# Shaping a minibinder against SoxS

A tryptophan that shares its helix with a lysine and two arginines is the most distinctive residue of this site on SoxS, an AraC family transcriptional regulator. The binder is a helical miniprotein of 70 residues.

Target sequence: MSHQQIIQTLIEWIDEHIDQPLNIDVVAQKSGYSKWYLQRMFRAVTHQTLGDYIRQRRLVMAAEALRTTQRPIFDIAMELGYVSQQTFSRVFRREFDRTPSDYRHQM

Starting binder sequence: MSSFDRRAIRLIRRKVRRSGSISEADKEALIEDLEAAEITKDVAEDFAFFLYGGDPELLEELFDLVEALR

This is the structural model for those sequences.
Amino acid sequence: MSHQQIIQTLIEWIDEHIDQPLNIDVVAQKSGYSKWYLQRMFRAVTHQTLGDYIRQRRLVMAAEALRTTQRPIFDIAMELGYVSQQTFSRVFRREFDRTPSDYRHQM
Amino acid sequence: MSSFDRRAIRLIRRKVRRSGSISEADKEALIEDLEAAEITKDVAEDFAFFLYGGDPELLEELFDLVEALR
Repeated sequence: MSHQQIIQTLIEWIDEHIDQPLNIDVVAQKSGYSKWYLQRMFRAVTHQTLGDYIRQRRLVMAAEALRTTQRPIFDIAMELGYVSQQTFSRVFRREFDRTPSDYRHQM
Repeated sequence: MSSFDRRAIRLIRRKVRRSGSISEADKEALIEDLEAAEITKDVAEDFAFFLYGGDPELLEELFDLVEALR
């Protein structure tokens, strides 16, 4: 099992579970590596921290939901684990240069 | 390295030593990285995610604090 294969498996697992709390212990147990070592491997293989990857993936899902549904922005934020629309909007704007409302309506 | 980095390192080390939920392998790896000569922004983000990553709201607050360490 190469580090690249382990990290690809982790990425696939994250993508399957991105809309719920992520328990990295499951991946660590299956890989035989500690959680901390997996984070180091992820950074070494992808040149991005694991936490930042998860955030970006969740924001991409949010952007898709904004484009393809009429779901309230608050509901989208809550599905991704944010407890306030204010925090979600700040994080989304930082990534997409637009608020969720602006993104939905024209960008 | 700034004095904030050394204070943060001491606090994190104490938290790791006291944890009943961190595996011994994780404790060893965390201590090894905490003894490194430099704590970069990426390393600080990994520590924040490891300690608090199950709470997206808190994680974003911690990422903001890490960004301020520059």

All structures and binding outcomes here are computed predictions, and none comes from an assay. Each variant makes one change to the best design so far and is compared with it.

## 1. Glu60 to Asp

Binder Glu60 sits in helix 4, with unknown partners because the starting design cannot be placed reliably on SoxS. With Asp, the variant is a poorer predicted binder. Its placement is also uncertain, so contacts cannot explain the cost of a shorter acid.

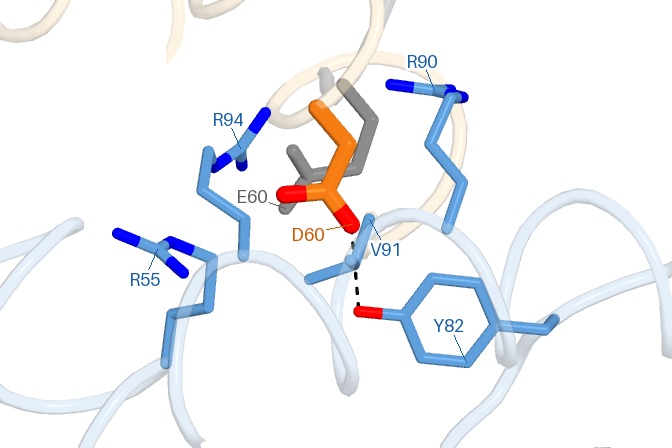
Glu60 to Asp, with the old side chain in gray, the new one in orange, and target residues including Arg90, Val91 and Arg94 in blue. Here and below, any dashes link polar atoms that lie close in one sampled model; the text counts only contacts that most of the models share.

## 2. Glu45 to Asp

The same shortening is applied to binder Glu45 in helix 3, which has no assignable contacts. Computed binding stays about level, and the starting design is retained. There is still no dependable model of the complex.

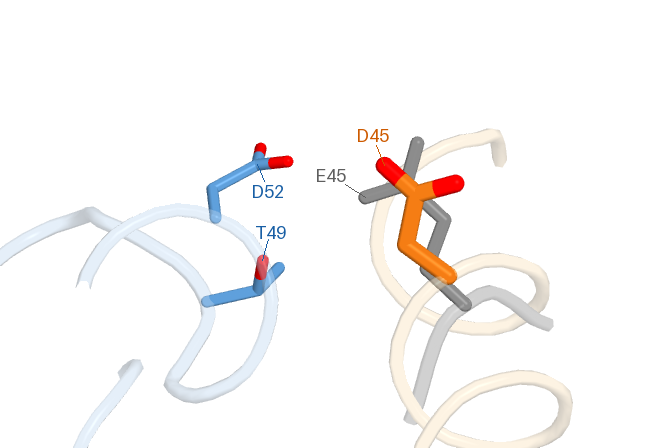
Glu45 to Asp beside target Thr49 and Asp52.

## 3. Glu57 to Met

Binder Glu57, in helix 4 and also without known partners, trades its charge for a flexible hydrophobic chain. The variant comes out behind in the prediction. Losing the carboxylate may matter, but no reliable geometry confirms that.

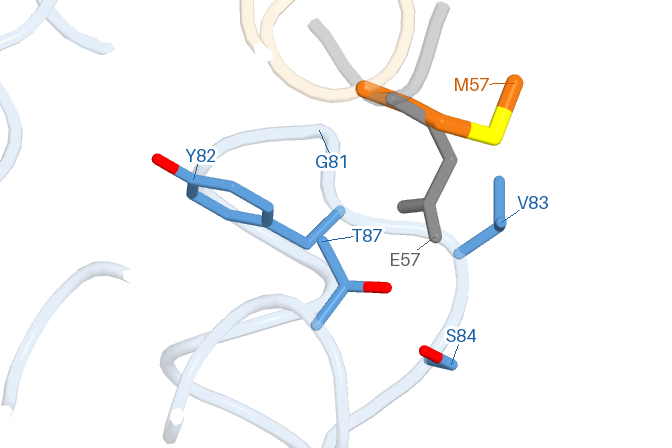
Glu57 to Met with target Val83, Ser84 and Thr87.

## 4. Ala29 to Glu

In binder helix 2, the small Ala29, whose contacts are undefined, becomes a larger acid. Computed binding goes down. The docking remains unsettled, leaving the cause open.

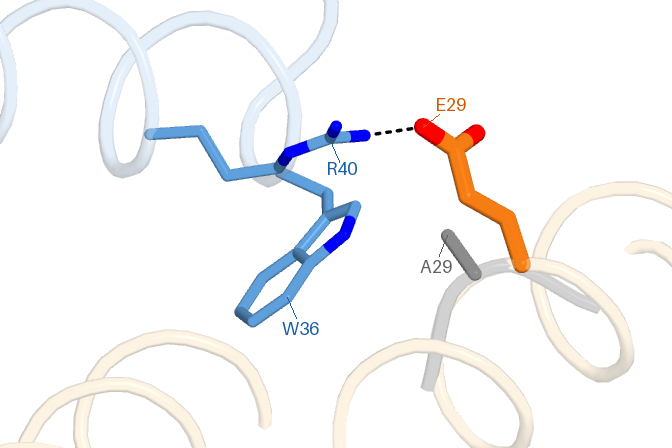
Ala29 to Glu near target Trp36 and Arg40, with the old binder laid onto the new pose.

## 5. Glu60 to Trp

Binder Glu60, still without assigned partners, now becomes a bulky aromatic. This variant scores below the starting design and has no trustworthy placement. Since Asp also loses ground, the position may need both the charge and the reach of Glu.

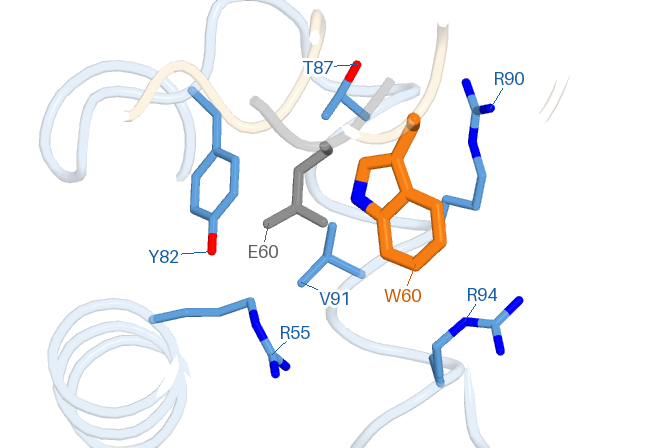
Glu60 to Trp among target Tyr82, Thr87, Arg90, Val91 and Arg94.

## 6. Phe47 to Gln

Binder Phe47, a helix 3 residue with no established contacts, swaps its ring for a polar amide. The result is a poorer predicted binder. Lost hydrophobic packing is plausible, although the complex is too uncertain to show it.

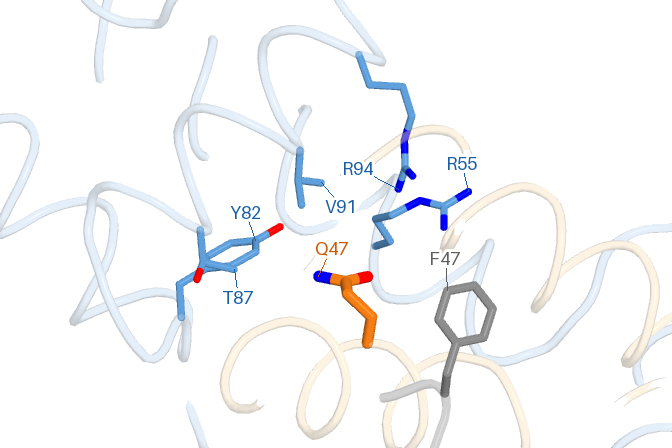
Phe47 to Gln with target Arg55, Tyr82 and Val91, the old binder superposed on the new pose.

## 7. Leu59 to Thr

Binder Leu59 in helix 4, likewise without known partners, becomes smaller and more polar. The variant comes out ahead in the prediction and is now the best design so far, so Thr59 is carried forward.

The binder now has a credible position on SoxS, yet Thr59 only grazes target Arg55. So light a contact hardly explains the gain. The smaller side chain may instead help helix 4 settle against the target or its neighboring helices.

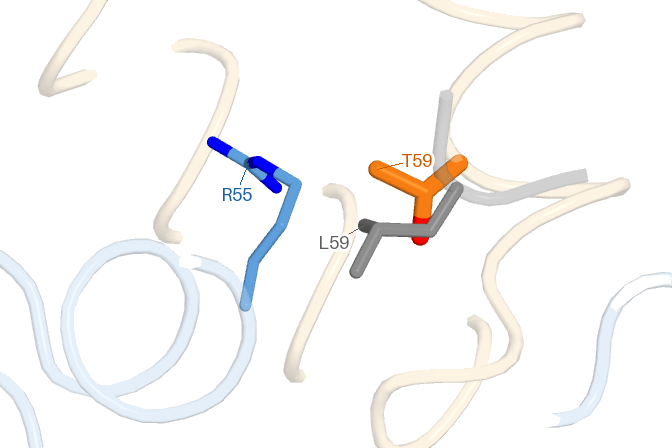
Leu59 to Thr next to target Arg55.

## 8. Gly54 to Gln

Binder Gly54 lies in the loop between helices 3 and 4, where it brushes target Arg58. With Gln, computed binding drops sharply, and the binder loses its defined placement. Glycine allows backbone angles that other residues resist, and this turn may need them to present both helices.

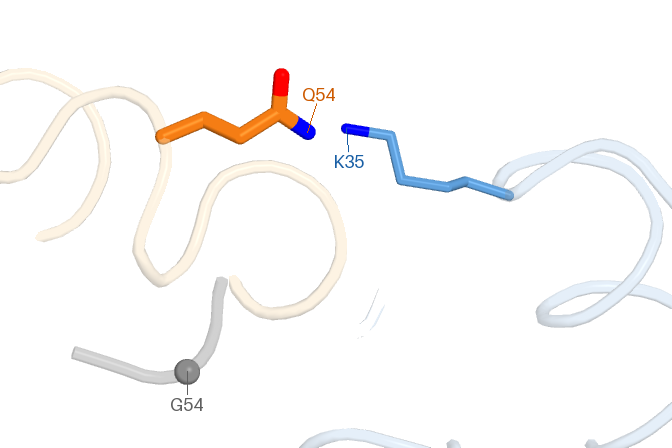
Gly54 to Gln with target Lys35, the variant laid onto the earlier design's pose.

## 9. Pro56 to Phe

Binder Pro56, at the start of helix 4, rests against target Gly81 and Tyr82. The Phe variant scores far below the best design so far and cannot be docked with confidence. Proline is compact and suits the first turn of a helix, whereas a phenyl ring probably needs more room than this target loop offers.

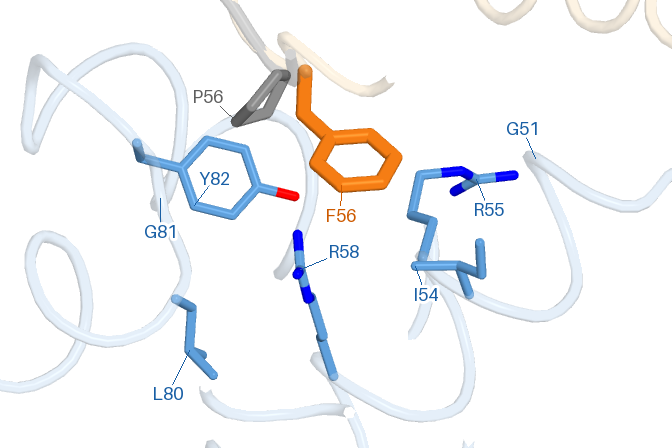
Pro56 to Phe with target Ile54, Arg55, Leu80, Gly81 and Tyr82.

## 10. Asp46 to Leu

In binder helix 3, Asp46 lies against target Trp36, makes a backbone hydrogen bond to Gln39 and forms a salt bridge with Arg43. Leu makes it a poorer predicted binder. The new contacts cannot be read reliably, but a hydrocarbon cannot pair with arginine, which likely contributes.

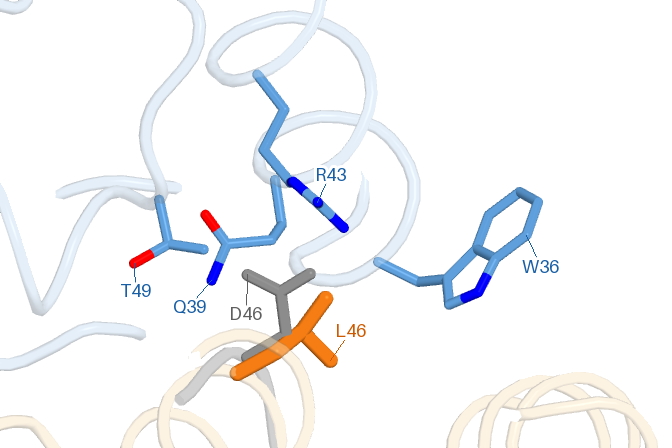
Asp46 to Leu facing target Trp36, Gln39, Arg43 and Thr49.

## 11. Glu45 to Asn

In the best design so far, binder Glu45 touches target Thr49 and Asp52 and forms a salt bridge with Arg55. With Asn, the variant comes out far behind in the prediction, and its orientation becomes uncertain. The likely cost is the loss of the negative charge that pairs with Arg55.

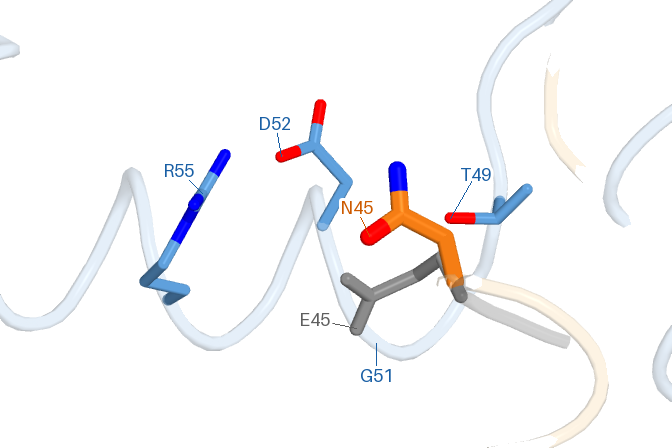
Glu45 to Asn with target Thr49, Gly51, Asp52 and Arg55.

## 12. Asp46 to Asn

Binder Asp46, the partner of target Trp36, Gln39 and Arg43, becomes a neutral amide of nearly the same shape. Computed binding falls, and no clear binding mode remains. Together with the Leu result, this suggests that the charge itself matters here.

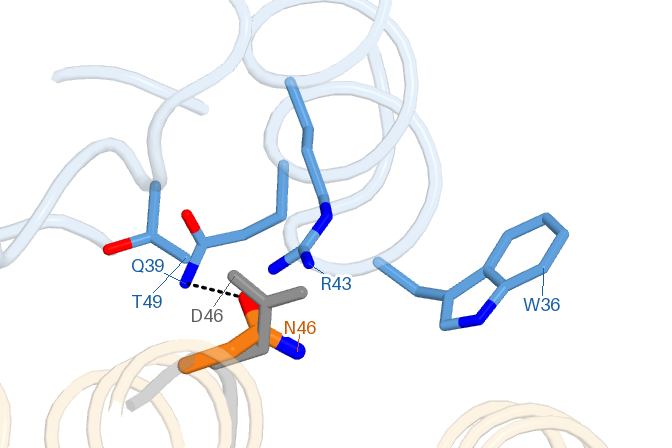
Asp46 to Asn beside target Trp36, Gln39, Arg43 and Thr49.

## 13. Phe63 to Tyr

Binder Phe63 in helix 4, which makes only glancing contact with target Arg55, gains a hydroxyl. The variant scores below the best design so far, with doubtful placement. The old contact does not explain this, though the hydroxyl might disturb the binder's own packing.

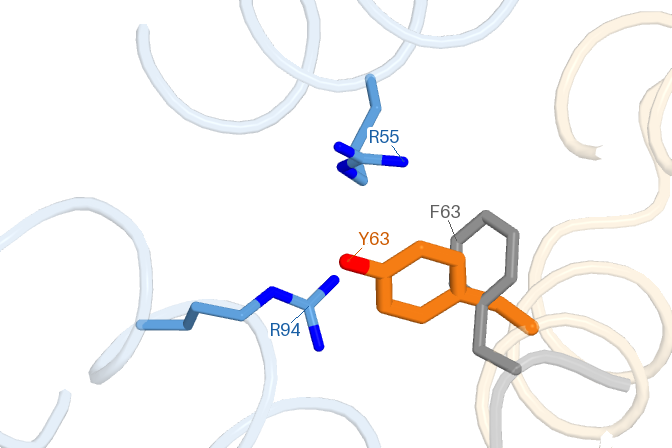
Phe63 to Tyr with target Arg55 and Arg94.

## 14. Phe50 to His

Binder Phe50 in helix 3 leans on target Lys35 and Trp36. With His, the design is a poorer predicted binder.

His50 keeps both contacts and adds packing and a hydrogen bond with target Gln39. Elsewhere, binder Asp46 gains contact with target Thr49, while binder Glu57 loses its hydrogen bond to the backbone of target Ser84. That loss, or the cost of taking a polar ring out of water, may outweigh the additions.

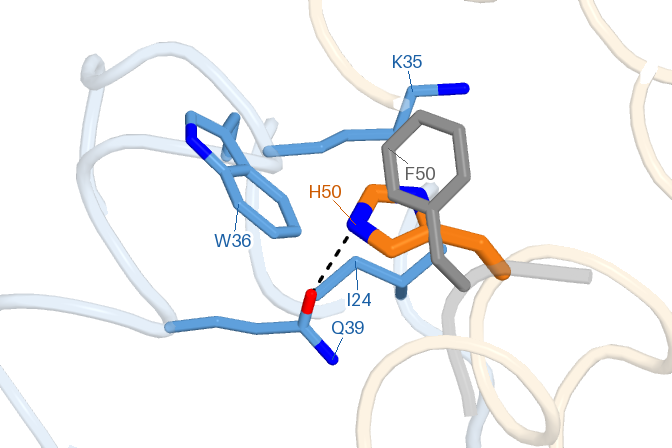
Phe50 to His among target Ile24, Lys35, Trp36 and Gln39.

## 15. Glu45 to Asp

This change returns, now with Thr59 present and binder Glu45 touching target Thr49, Asp52 and Arg55. Computed binding goes up by a large margin, and Asp45 joins Thr59 in the best design so far.

Asp45 keeps the Arg55 salt bridge and the Thr49 contact and adds a hydrogen bond to Thr49, although it sits near the like charge of Asp52. Binder Asp46 also picks up target Thr49, while binder Asp33 stops packing against target Trp36. The shorter acid probably seats helix 3 more snugly. The same change is neutral in variant 2, so its benefit appears to depend on Thr59.

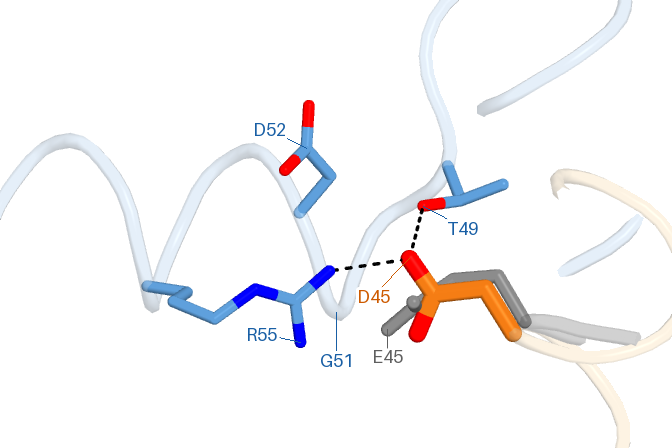
Glu45 to Asp with target Thr49, Gly51, Asp52 and Arg55.

## 16. Phe50 to Leu

Binder Phe50, now in contact with target Lys35, Trp36 and Gln39, becomes aliphatic. The prediction is essentially unchanged, and Phe stays. Leu50 touches only Trp36. Set beside the His result, this suggests that hydrophobic contact with the tryptophan matters more than having a ring.

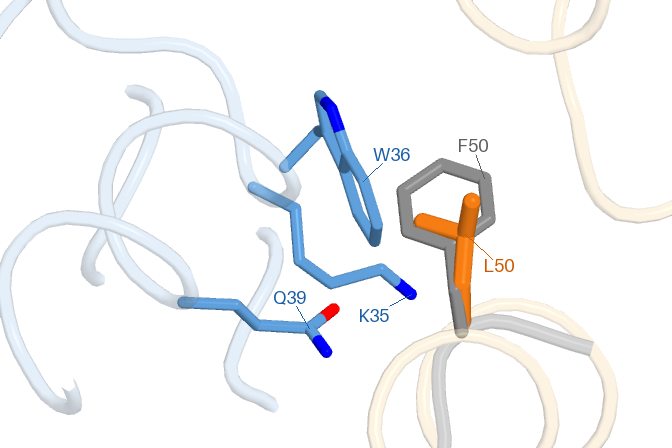
Phe50 to Leu beside target Lys35, Trp36 and Gln39.

## 17. Asp45 to Arg

Binder Asp45, which bonds to target Thr49 and Arg55 and lies near Asp52, has its charge reversed. The variant is a far poorer predicted binder, with no dependable placement. Arg could in principle pair with Asp52, but its bulk and repulsion from Arg55 probably dominate.

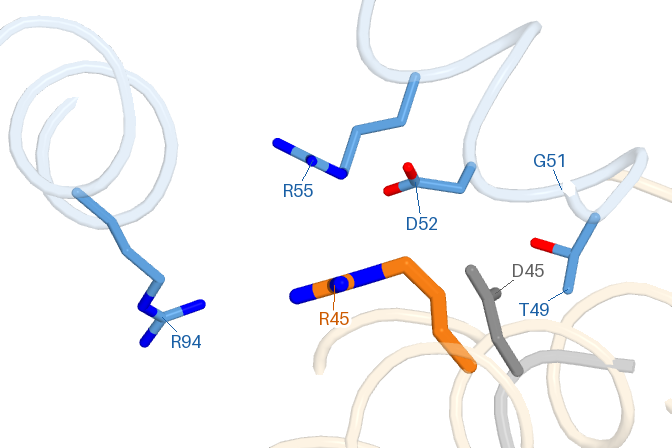
Asp45 to Arg with target Thr49, Asp52, Arg55 and Arg94.

## 18. Asp46 to Glu

Binder Asp46, which contacts target Trp36, Gln39, Arg43 and Thr49, grows by one methylene. The variant comes out far behind in the prediction.

Glu46 keeps the Gln39, Arg43 and Thr49 interactions and adds packing against Arg43 and a salt bridge with target Arg40. It leaves Trp36, against which binder Asp33 packs again. These contacts do not readily explain so large a drop, though a longer, more flexible acid may fit this spot less well.

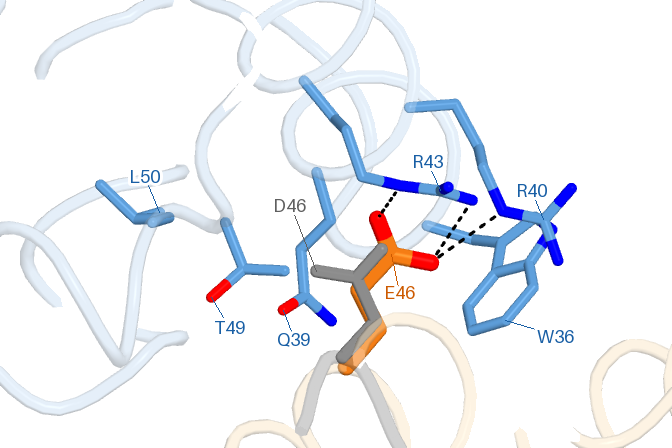
Asp46 to Glu among target Trp36, Gln39, Arg40, Arg43 and Thr49.

## The best design and what SoxS wants

The best design overall is variant 15, which carries Leu59 to Thr and Glu45 to Asp. It is a far better predicted binder than the start, with a confidently modelled interface.

Final binder sequence: MSSFDRRAIRLIRRKVRRSGSISEADKEALIEDLEAAEITKDVADDFAFFLYGGDPELTEELFDLVEALR

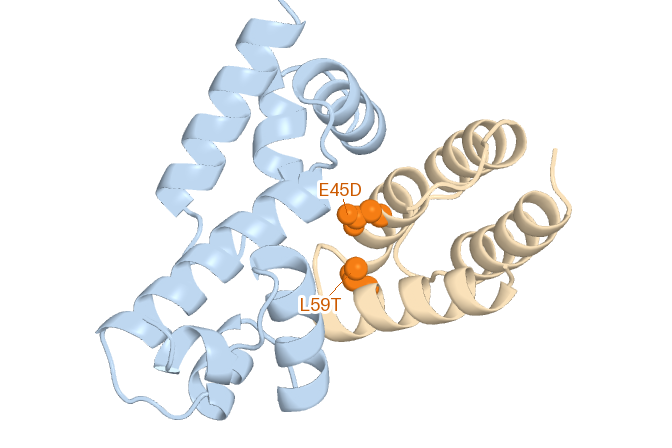
The final complex, with SoxS in pale blue, the binder in pale orange, and the changed side chains Asp45 and Thr59 as orange spheres.

The predictions favor two short acids on binder helix 3: Asp45 for target Thr49 and Arg55, and Asp46 for target Arg43 and Trp36. Hydrophobic side chains belong beside them. Binder Leu30, Phe47 and Phe50 surround target Trp36, with Leu serving about equally at position 50. The model also places binder Phe49 against target Ile24, Leu50 and Ile54, and bonds binder Asp33 to target Trp36 and Arg40, although no variant tests either.

On helix 4, the predictions favor compact Pro56 against target Gly81 and Tyr82, Thr at position 59, and more acids. Binder Glu57 hydrogen bonds to the backbone of target Val83 and Ser84, Glu60 pairs with target Arg90 and Arg94, and the untested Asp64 also pairs with Arg90.

In the binder, the predictions argue against removing the negative charge at 45 or 46, lengthening Asp46, adding bulk at Gly54 or Pro56, and making Phe47, Phe50 or Phe63 more polar. Overall, they favor acids of suitable length facing the target's arginines, alongside a hydrophobic cover for its tryptophan.